A leucine on one helix of the target, a MerR family transcriptional regulator, lies at the heart of this site, about a turn away from a pair of aspartates. The binder is a nanobody that approaches it through its CDR loops.

Target sequence: MEYSIGQAAEATGMTAPTLRYYENEGLLTARRHPSGRRYYSDDDLLWLQFIHHMRSTDMPVADLSRYVSLRRRGVEGAEGELLEIMRKHERHLTEKLAHYQTNLDLVRHKISMYEDQLKGRDADLFELYKECRCDDKAGVPGESPQCGSDSADVSSRDAQLLQTGESRGSSAL

Starting nanobody: QLQLVESGGGLVQAGGSMRLSCAASRNFGPFYVGWHRQAPGKQRELVAKILNSLTVYADSVKGRFTISRDNTKNTVYLQMNSLKVEDTAVYYCAARGEGEEQIYWGQGTQVTVSS

Modelled complex:
Amino acid sequence: MEYSIGQAAEATGMTAPTLRYYENEGLLTARRHPSGRRYYSDDDLLWLQFIHHMRSTDMPVADLSRYVSLRRRGVEGAEGELLEIMRKHERHLTEKLAHYQTNLDLVRHKISMYEDQLKGRDADLFELYKECRCDDKAGVPGESPQCGSDSADVSSRDAQLLQTGESRGSSAL
Amino acid sequence: QLQLVESGGGLVQAGGSMRLSCAASRNFGPFYVGWHRQAPGKQRELVAKILNSLTVYADSVKGRFTISRDNTKNTVYLQMNSLKVEDTAVYYCAARGEGEEQIYWGQGTQVTVSS
Repeated sequence: MEYSIGQAAEATGMTAPTLRYYENEGLLTARRHPSGRRYYSDDDLLWLQFIHHMRSTDMPVADLSRYVSLRRRGVEGAEGELLEIMRKHERHLTEKLAHYQTNLDLVRHKISMYEDQLKGRDADLFELYKECRCDDKAGVPGESPQCGSDSADVSSRDAQLLQTGESRGSSAL
Repeated sequence: QLQLVESGGGLVQAGGSMRLSCAASRNFGPFYVGWHRQAPGKQRELVAKILNSLTVYADSVKGRFTISRDNTKNTVYLQMNSLKVEDTAVYYCAARGEGEEQIYWGQGTQVTVSS
């Protein structure tokens, strides 16, 4: 079956400019009708998808070009070199996965740290609310009910605490 | 090695519907997935295939059959509607890896359409 460049792009999930780039880099030899229009076979599409996946994981163009060239000449006698090319890329992918895992662990640690800081802030605000109630009434004329207010404003004692205590030992980053 | 296991076949009345499933034993990222069938005394023929997002159907099944894929389950489906006696065959799942010439085949599942 013959496919146009648009059908090949759809089938491989890549753009037509990317297909032309791979052809220009010598990773695929385009077939052409007498009219000069490109066409692709099922085999070409399977090769394009392979090339795209290897490139998307940073396989060097030179290594990939060598791999494709060896496979097109036939596997016999080249098995060792084909294997080594793939083992090199396996090591690269394994290192990338380990780096991503380390970064994910770091991000998860920071998420947990901020979750704890938010809980501590809520607990600190709750303790300030208790302290305000324990101190209440006797010294606050006209307050409040208030106060509640809510906004009550945890008032000047709370404002002062918030103003000064924001970095109370939270050196966590 | 990759293994493909078909299920969902059986006996169905003409005009009925049936859904076939094909599960892969591991995720190797099959780019080509498809269904073929072989009627008694006939050669195996393409029914439907997916090349990533491109879908191709045999003329004899267009408008009646729908191939689909769930990549999260490594599973390919064939929804068969308006079944005919001529659809009676062993149905085979097929997959082909990226940059590979080998086709991987399932064991096949029998579909029998009675009038």

Every structure and outcome here is predicted by a model and untested at the bench. Numbering runs sequentially along each chain, without an antibody scheme. Each variant is built on, and compared with, the best design so far, called the baseline.

## Leu54Val

What does shortening a CDR2 leucine do? Leu54Val ranks worse. The leucine rests against target Tyr3 and Ala11, while the valine variant cannot be placed reliably. The shorter, beta-branched side chain may fail to reach that patch.

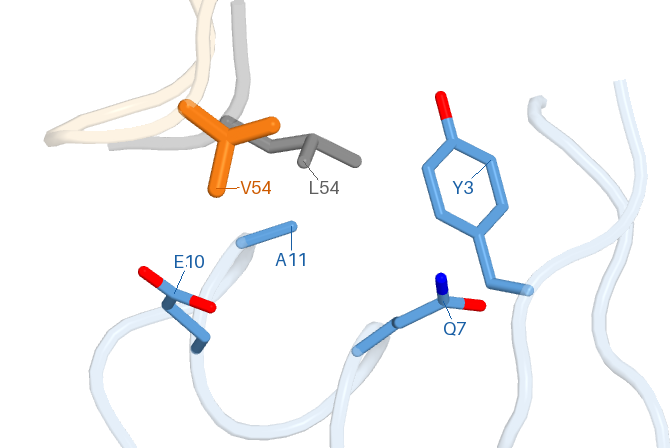
Leu54Val with target Tyr3, Gln7, Glu10 and Ala11; close-ups show the old side chain in gray, the new in orange and target residues in blue. Only one of the repeated predictions is pictured each time, with dashes for its possible hydrogen bonds; the discussion ignores those that don't recur across predictions.

## Phe31Leu

How does leucine compare with an aromatic ring in CDR1? Phe31Leu ranks about the same. The ring lies against target Ala11, Thr12, Leu45, Leu46 and Gln49, whereas leucine finds no lasting partner. New packing may compensate: binder Pro30 meets target His53, and binder Tyr32 meets target Leu46.

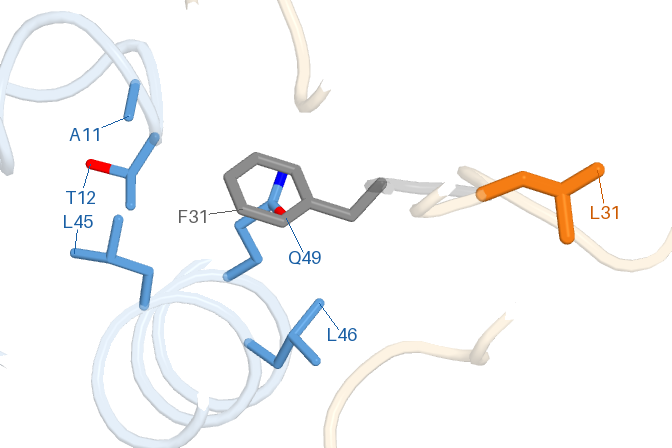
Phe31Leu with target Ala11, Thr12, Leu45, Leu46 and Gln49.

## Val56Glu

What happens when this CDR2 position becomes acidic? Val56Glu leaves the ranking essentially unchanged. Either side chain leans on target Met1, suggesting that this contact at the chain's end tolerates a charge.

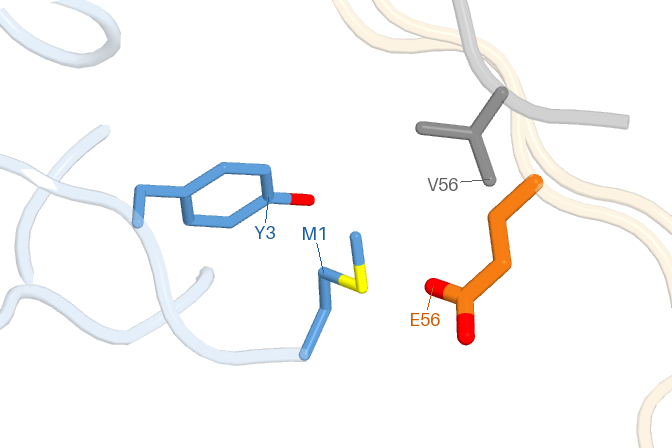
Val56Glu beside target Met1 and Tyr3.

## Leu54Met

How does a longer, flexible side chain fare in CDR2? Leu54Met ranks about level, so the starting design remains the baseline. Methionine keeps target Tyr3 and Ala11 and adds Gln7 and Glu10. Binder Phe31 loses some packing, which may offset the added reach.

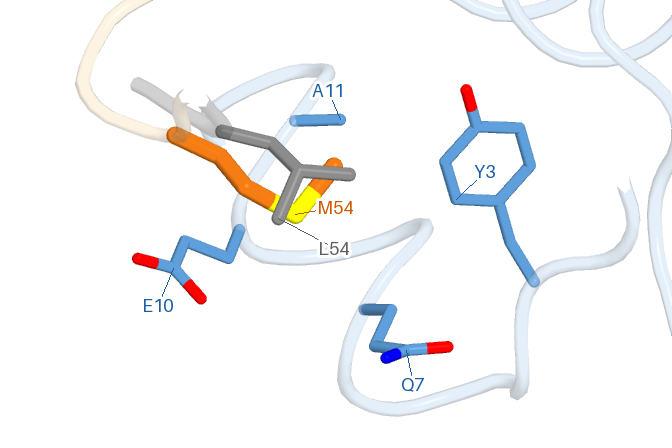
Leu54Met with target Tyr3, Gln7, Glu10 and Ala11.

## Pro30Tyr + Gly99Tyr

What comes of adding tyrosines to CDR1 and CDR3? Pro30Tyr + Gly99Tyr ranks better and becomes the baseline. Unlike proline, Tyr30 grazes target Gln49 and His53. Tyr99 only brushes target Arg71, giving up glycine's backbone hydrogen bonds to Leu46 and Arg71. The benefit may be indirect, since binder Tyr32 now engages target Tyr3, Asp42 and Leu46. Neither swap can be credited alone.

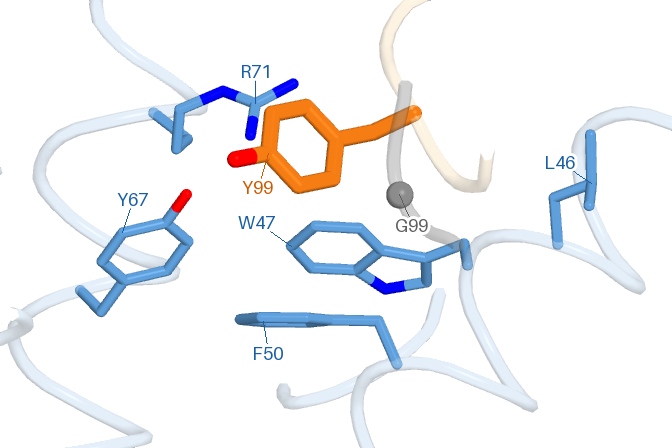
Gly99Tyr with target Leu46, Trp47, Phe50, Tyr67 and Arg71.

## Lys49His + Gly97Asp

What if CDR2 takes a histidine and CDR3 an aspartate? Lys49His + Gly97Asp ranks far worse and yields no dependable pose. In the baseline, Lys49 forms a salt bridge with target Asp42 and a hydrogen bond to Tyr3, while Gly97 skims target Leu46. Histidine is shorter and mostly neutral, and aspartate brings negative charge toward an acidic helix, so either could be responsible.

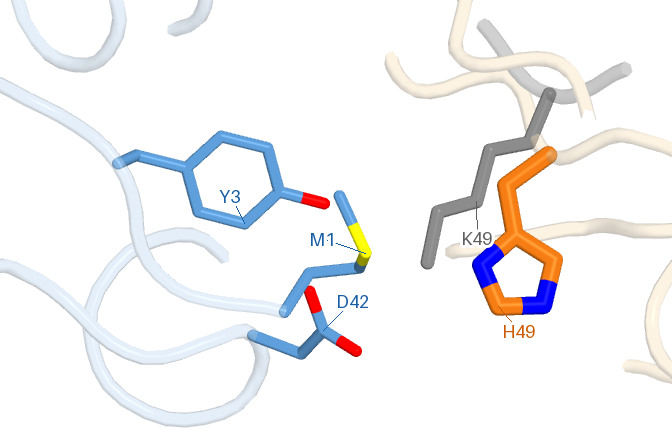
Lys49His near target Met1, Tyr3 and Asp42.

## Lys49Tyr + Glu98Leu

What follows from removing a charge in both CDR2 and CDR3? The Lys49Tyr + Glu98Leu variant ranks far worse, and its placement is uncertain. Glu98 has only glancing contact with target Leu46, so losing the lysine's bridge to target Asp42 is a plausible cause, though the swaps are not separated.

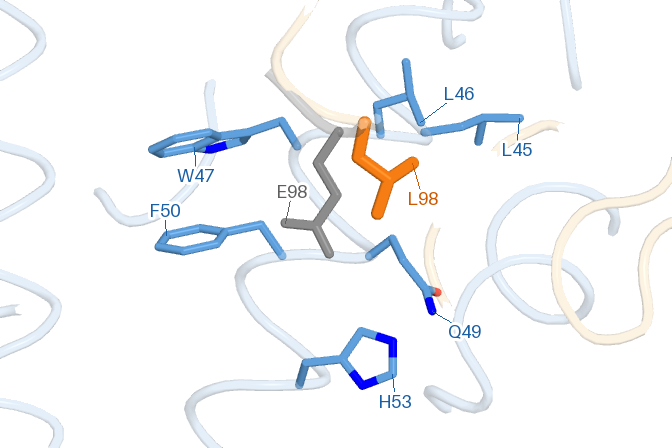
Glu98Leu, laid onto the earlier design's pose, with target Leu46, Gln49, Phe50 and His53.

## Tyr32Leu + Arg96Val

How do smaller, nonpolar side chains do in CDR1 and CDR3? Tyr32Leu + Arg96Val ranks worse. Leu32 still touches target Asp42 but lacks tyrosine's hydrogen bond to Tyr3 and its packing against Leu46. Val96 retains contact with target Leu46 but cannot replace arginine's salt bridge to Asp43. Either loss could matter.

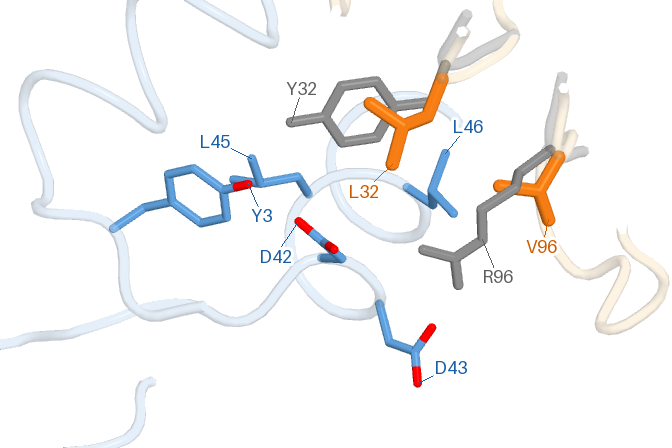
Tyr32Leu + Arg96Val with target Tyr3, Asp42, Asp43 and Leu46.

## Tyr32Leu + Glu98Thr

And if the same CDR1 swap has a different CDR3 partner? Tyr32Leu + Glu98Thr ranks better and is carried forward. Leu32 again keeps only target Asp42, and Thr98, like the glutamate, just grazes target Leu46. Target Arg71, however, gains a hydrogen bond from binder Tyr99 and a salt bridge from binder Glu100, which may explain the rise. The contrast also points to Arg96Val as the previous variant's likely liability.

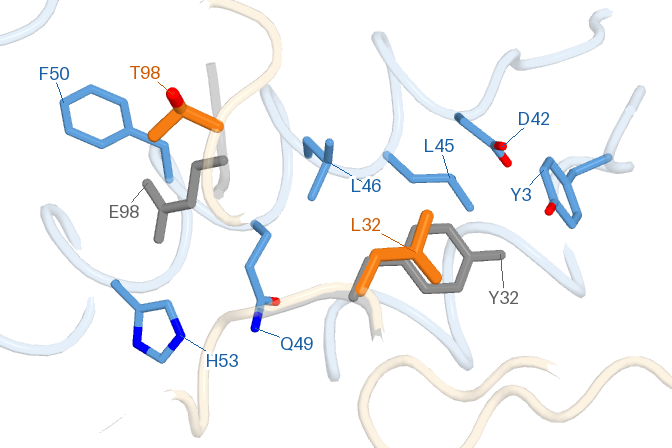
Tyr32Leu + Glu98Thr with target Tyr3, Asp42, Leu46 and Phe50.

## Tyr99Gly

What does returning this CDR3 position to glycine do? Tyr99Gly ranks better and sets the new baseline. The ring's packing against target Asp43 and Trp47 disappears, but glycine hydrogen-bonds to Arg71 through its backbone. Binder Leu32 and Leu51 now reach target Leu46, and binder Tyr30 settles against target Gln49. Less bulk in CDR3 may let the other loops seat more closely.

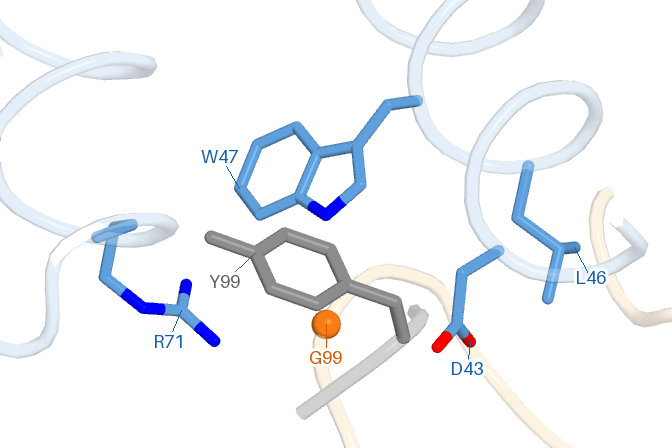
Tyr99Gly with target Asp43, Leu46, Trp47 and Arg71.

## Tyr30Ile + Leu32Gly

What is the effect of trimming two CDR1 side chains? Tyr30Ile + Leu32Gly ranks worse. Tyr30 lies against target Gln49 and His53, and Leu32 against target Asp42 and Leu46; neither replacement holds a contact. Binder Phe31 gains packing on that helix while binder Leu51 loses it, suggesting that the disturbance spreads beyond CDR1.

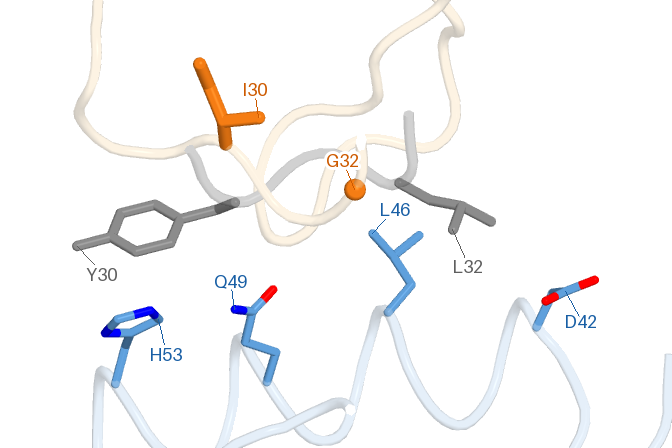
Tyr30Ile + Leu32Gly with target Asp42, Leu46, Gln49 and His53.

## Leu51Val

Does size matter at this CDR2 position? With Leu51Val, the design ranks worse. Leucine nestles among target Ala11, Leu45 and Leu46, whereas valine only skims Ala11, Leu45 and Gln49. It is probably too short to fill this hydrophobic patch.

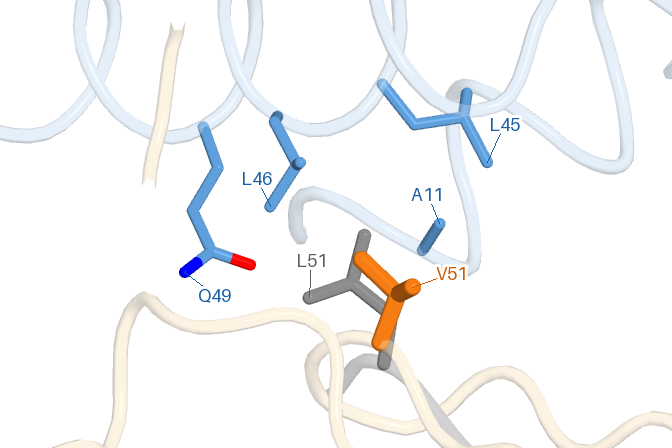
Leu51Val among target Ala11, Leu45, Leu46 and Gln49.

## Ser53Arg

What does an added positive charge do in CDR2? Ser53Arg ranks about even with the baseline. Serine and arginine both hydrogen-bond backbone to backbone with target Glu10. Arginine trades serine's additional hydrogen bond for packing there, without forming a salt bridge.

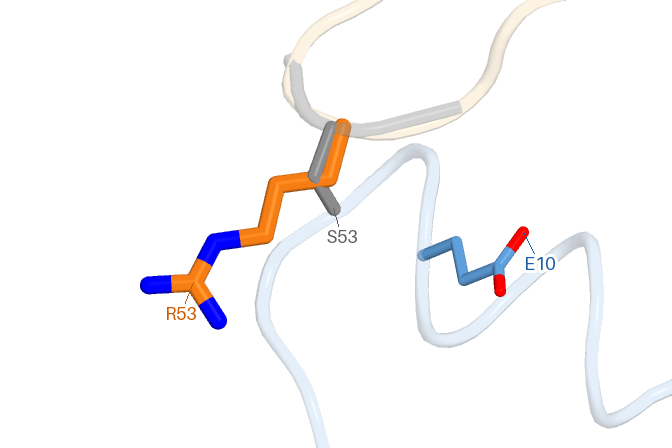
Ser53Arg beside target Glu10.

## Ser53Asp

What about a negative charge in the same place? Ser53Asp makes no real difference to the ranking. Aspartate makes the same trade at target Glu10 and preserves the bond between backbones, which may be why charge matters so little here.

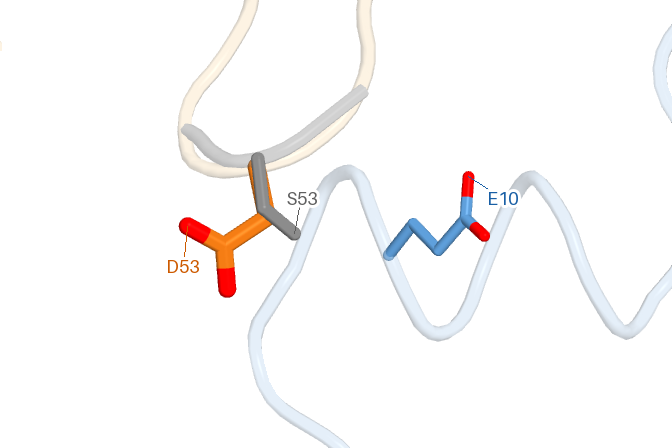
Ser53Asp beside target Glu10.

## Tyr30Ile + Leu51Met

How does isoleucine in CDR1 combine with methionine in CDR2? Tyr30Ile + Leu51Met ranks much like the baseline and is not kept. Ile30 preserves tyrosine's contacts with target Gln49 and His53, while Met51 covers leucine's patch and adds target Gln49. Isoleucine's tolerance here hints that Leu32Gly caused the earlier drop.

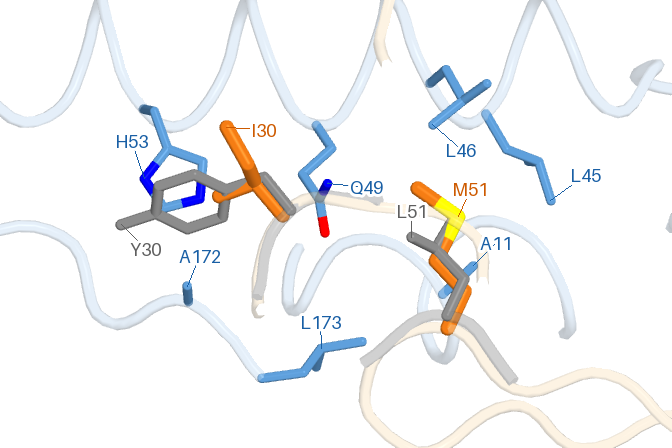
Tyr30Ile + Leu51Met with target Ala11, Leu45, Leu46, Gln49 and His53.

## Leu32Asn + Arg96Ser

What do small polar residues do in CDR1 and CDR3? Leu32Asn + Arg96Ser ranks far worse. Asn32 hydrogen-bonds to target Gln49 instead of covering Asp42 and Leu46. Ser96 loses the salt bridge to target Asp43 and scarcely reaches Leu46. Lost nonpolar cover and lost charge pairing may both contribute.

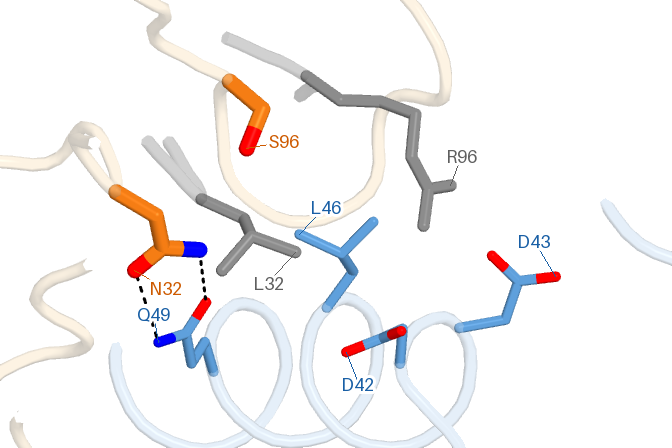
Leu32Asn + Arg96Ser with target Asp42, Asp43, Leu46 and Gln49.

## What this target wants

The best design overall carries Pro30Tyr + Tyr32Leu + Glu98Thr. It ranks far better than the start, and its predicted interface is moderately confident.

Final sequence: QLQLVESGGGLVQAGGSMRLSCAASRNFGYFLVGWHRQAPGKQRELVAKILNSLTVYADSVKGRFTISRDNTKNTVYLQMNSLKVEDTAVYYCAARGTGEEQIYWGQGTQVTVSS

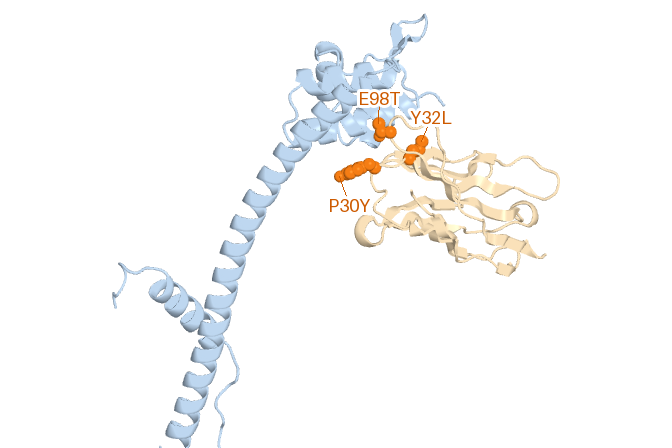
The final complex, with the target pale blue, the binder pale orange and side chains that differ from the start as orange spheres.

The predictions favor long, positive side chains facing the target's aspartates: binder Lys49 with Asp42, and binder Arg96 with Asp43. They also favor nonpolar cover around target Leu46 and Ala11, supplied by binder Leu32 and by leucine or methionine at 51 and 54. Around this core, binder Tyr30 meets target Gln49 and His53, binder Thr98 lies against target Leu46, Trp47 and Phe50, and binder Gly99 is preferred to tyrosine near target Arg71.

Binder positions 53 and 56 tolerate the charges tried. The predictions argue against valine at 51 or 54 and, on the evidence of paired swaps only, against glycine or asparagine at 32 and against removing the positive charge at 49 or 96.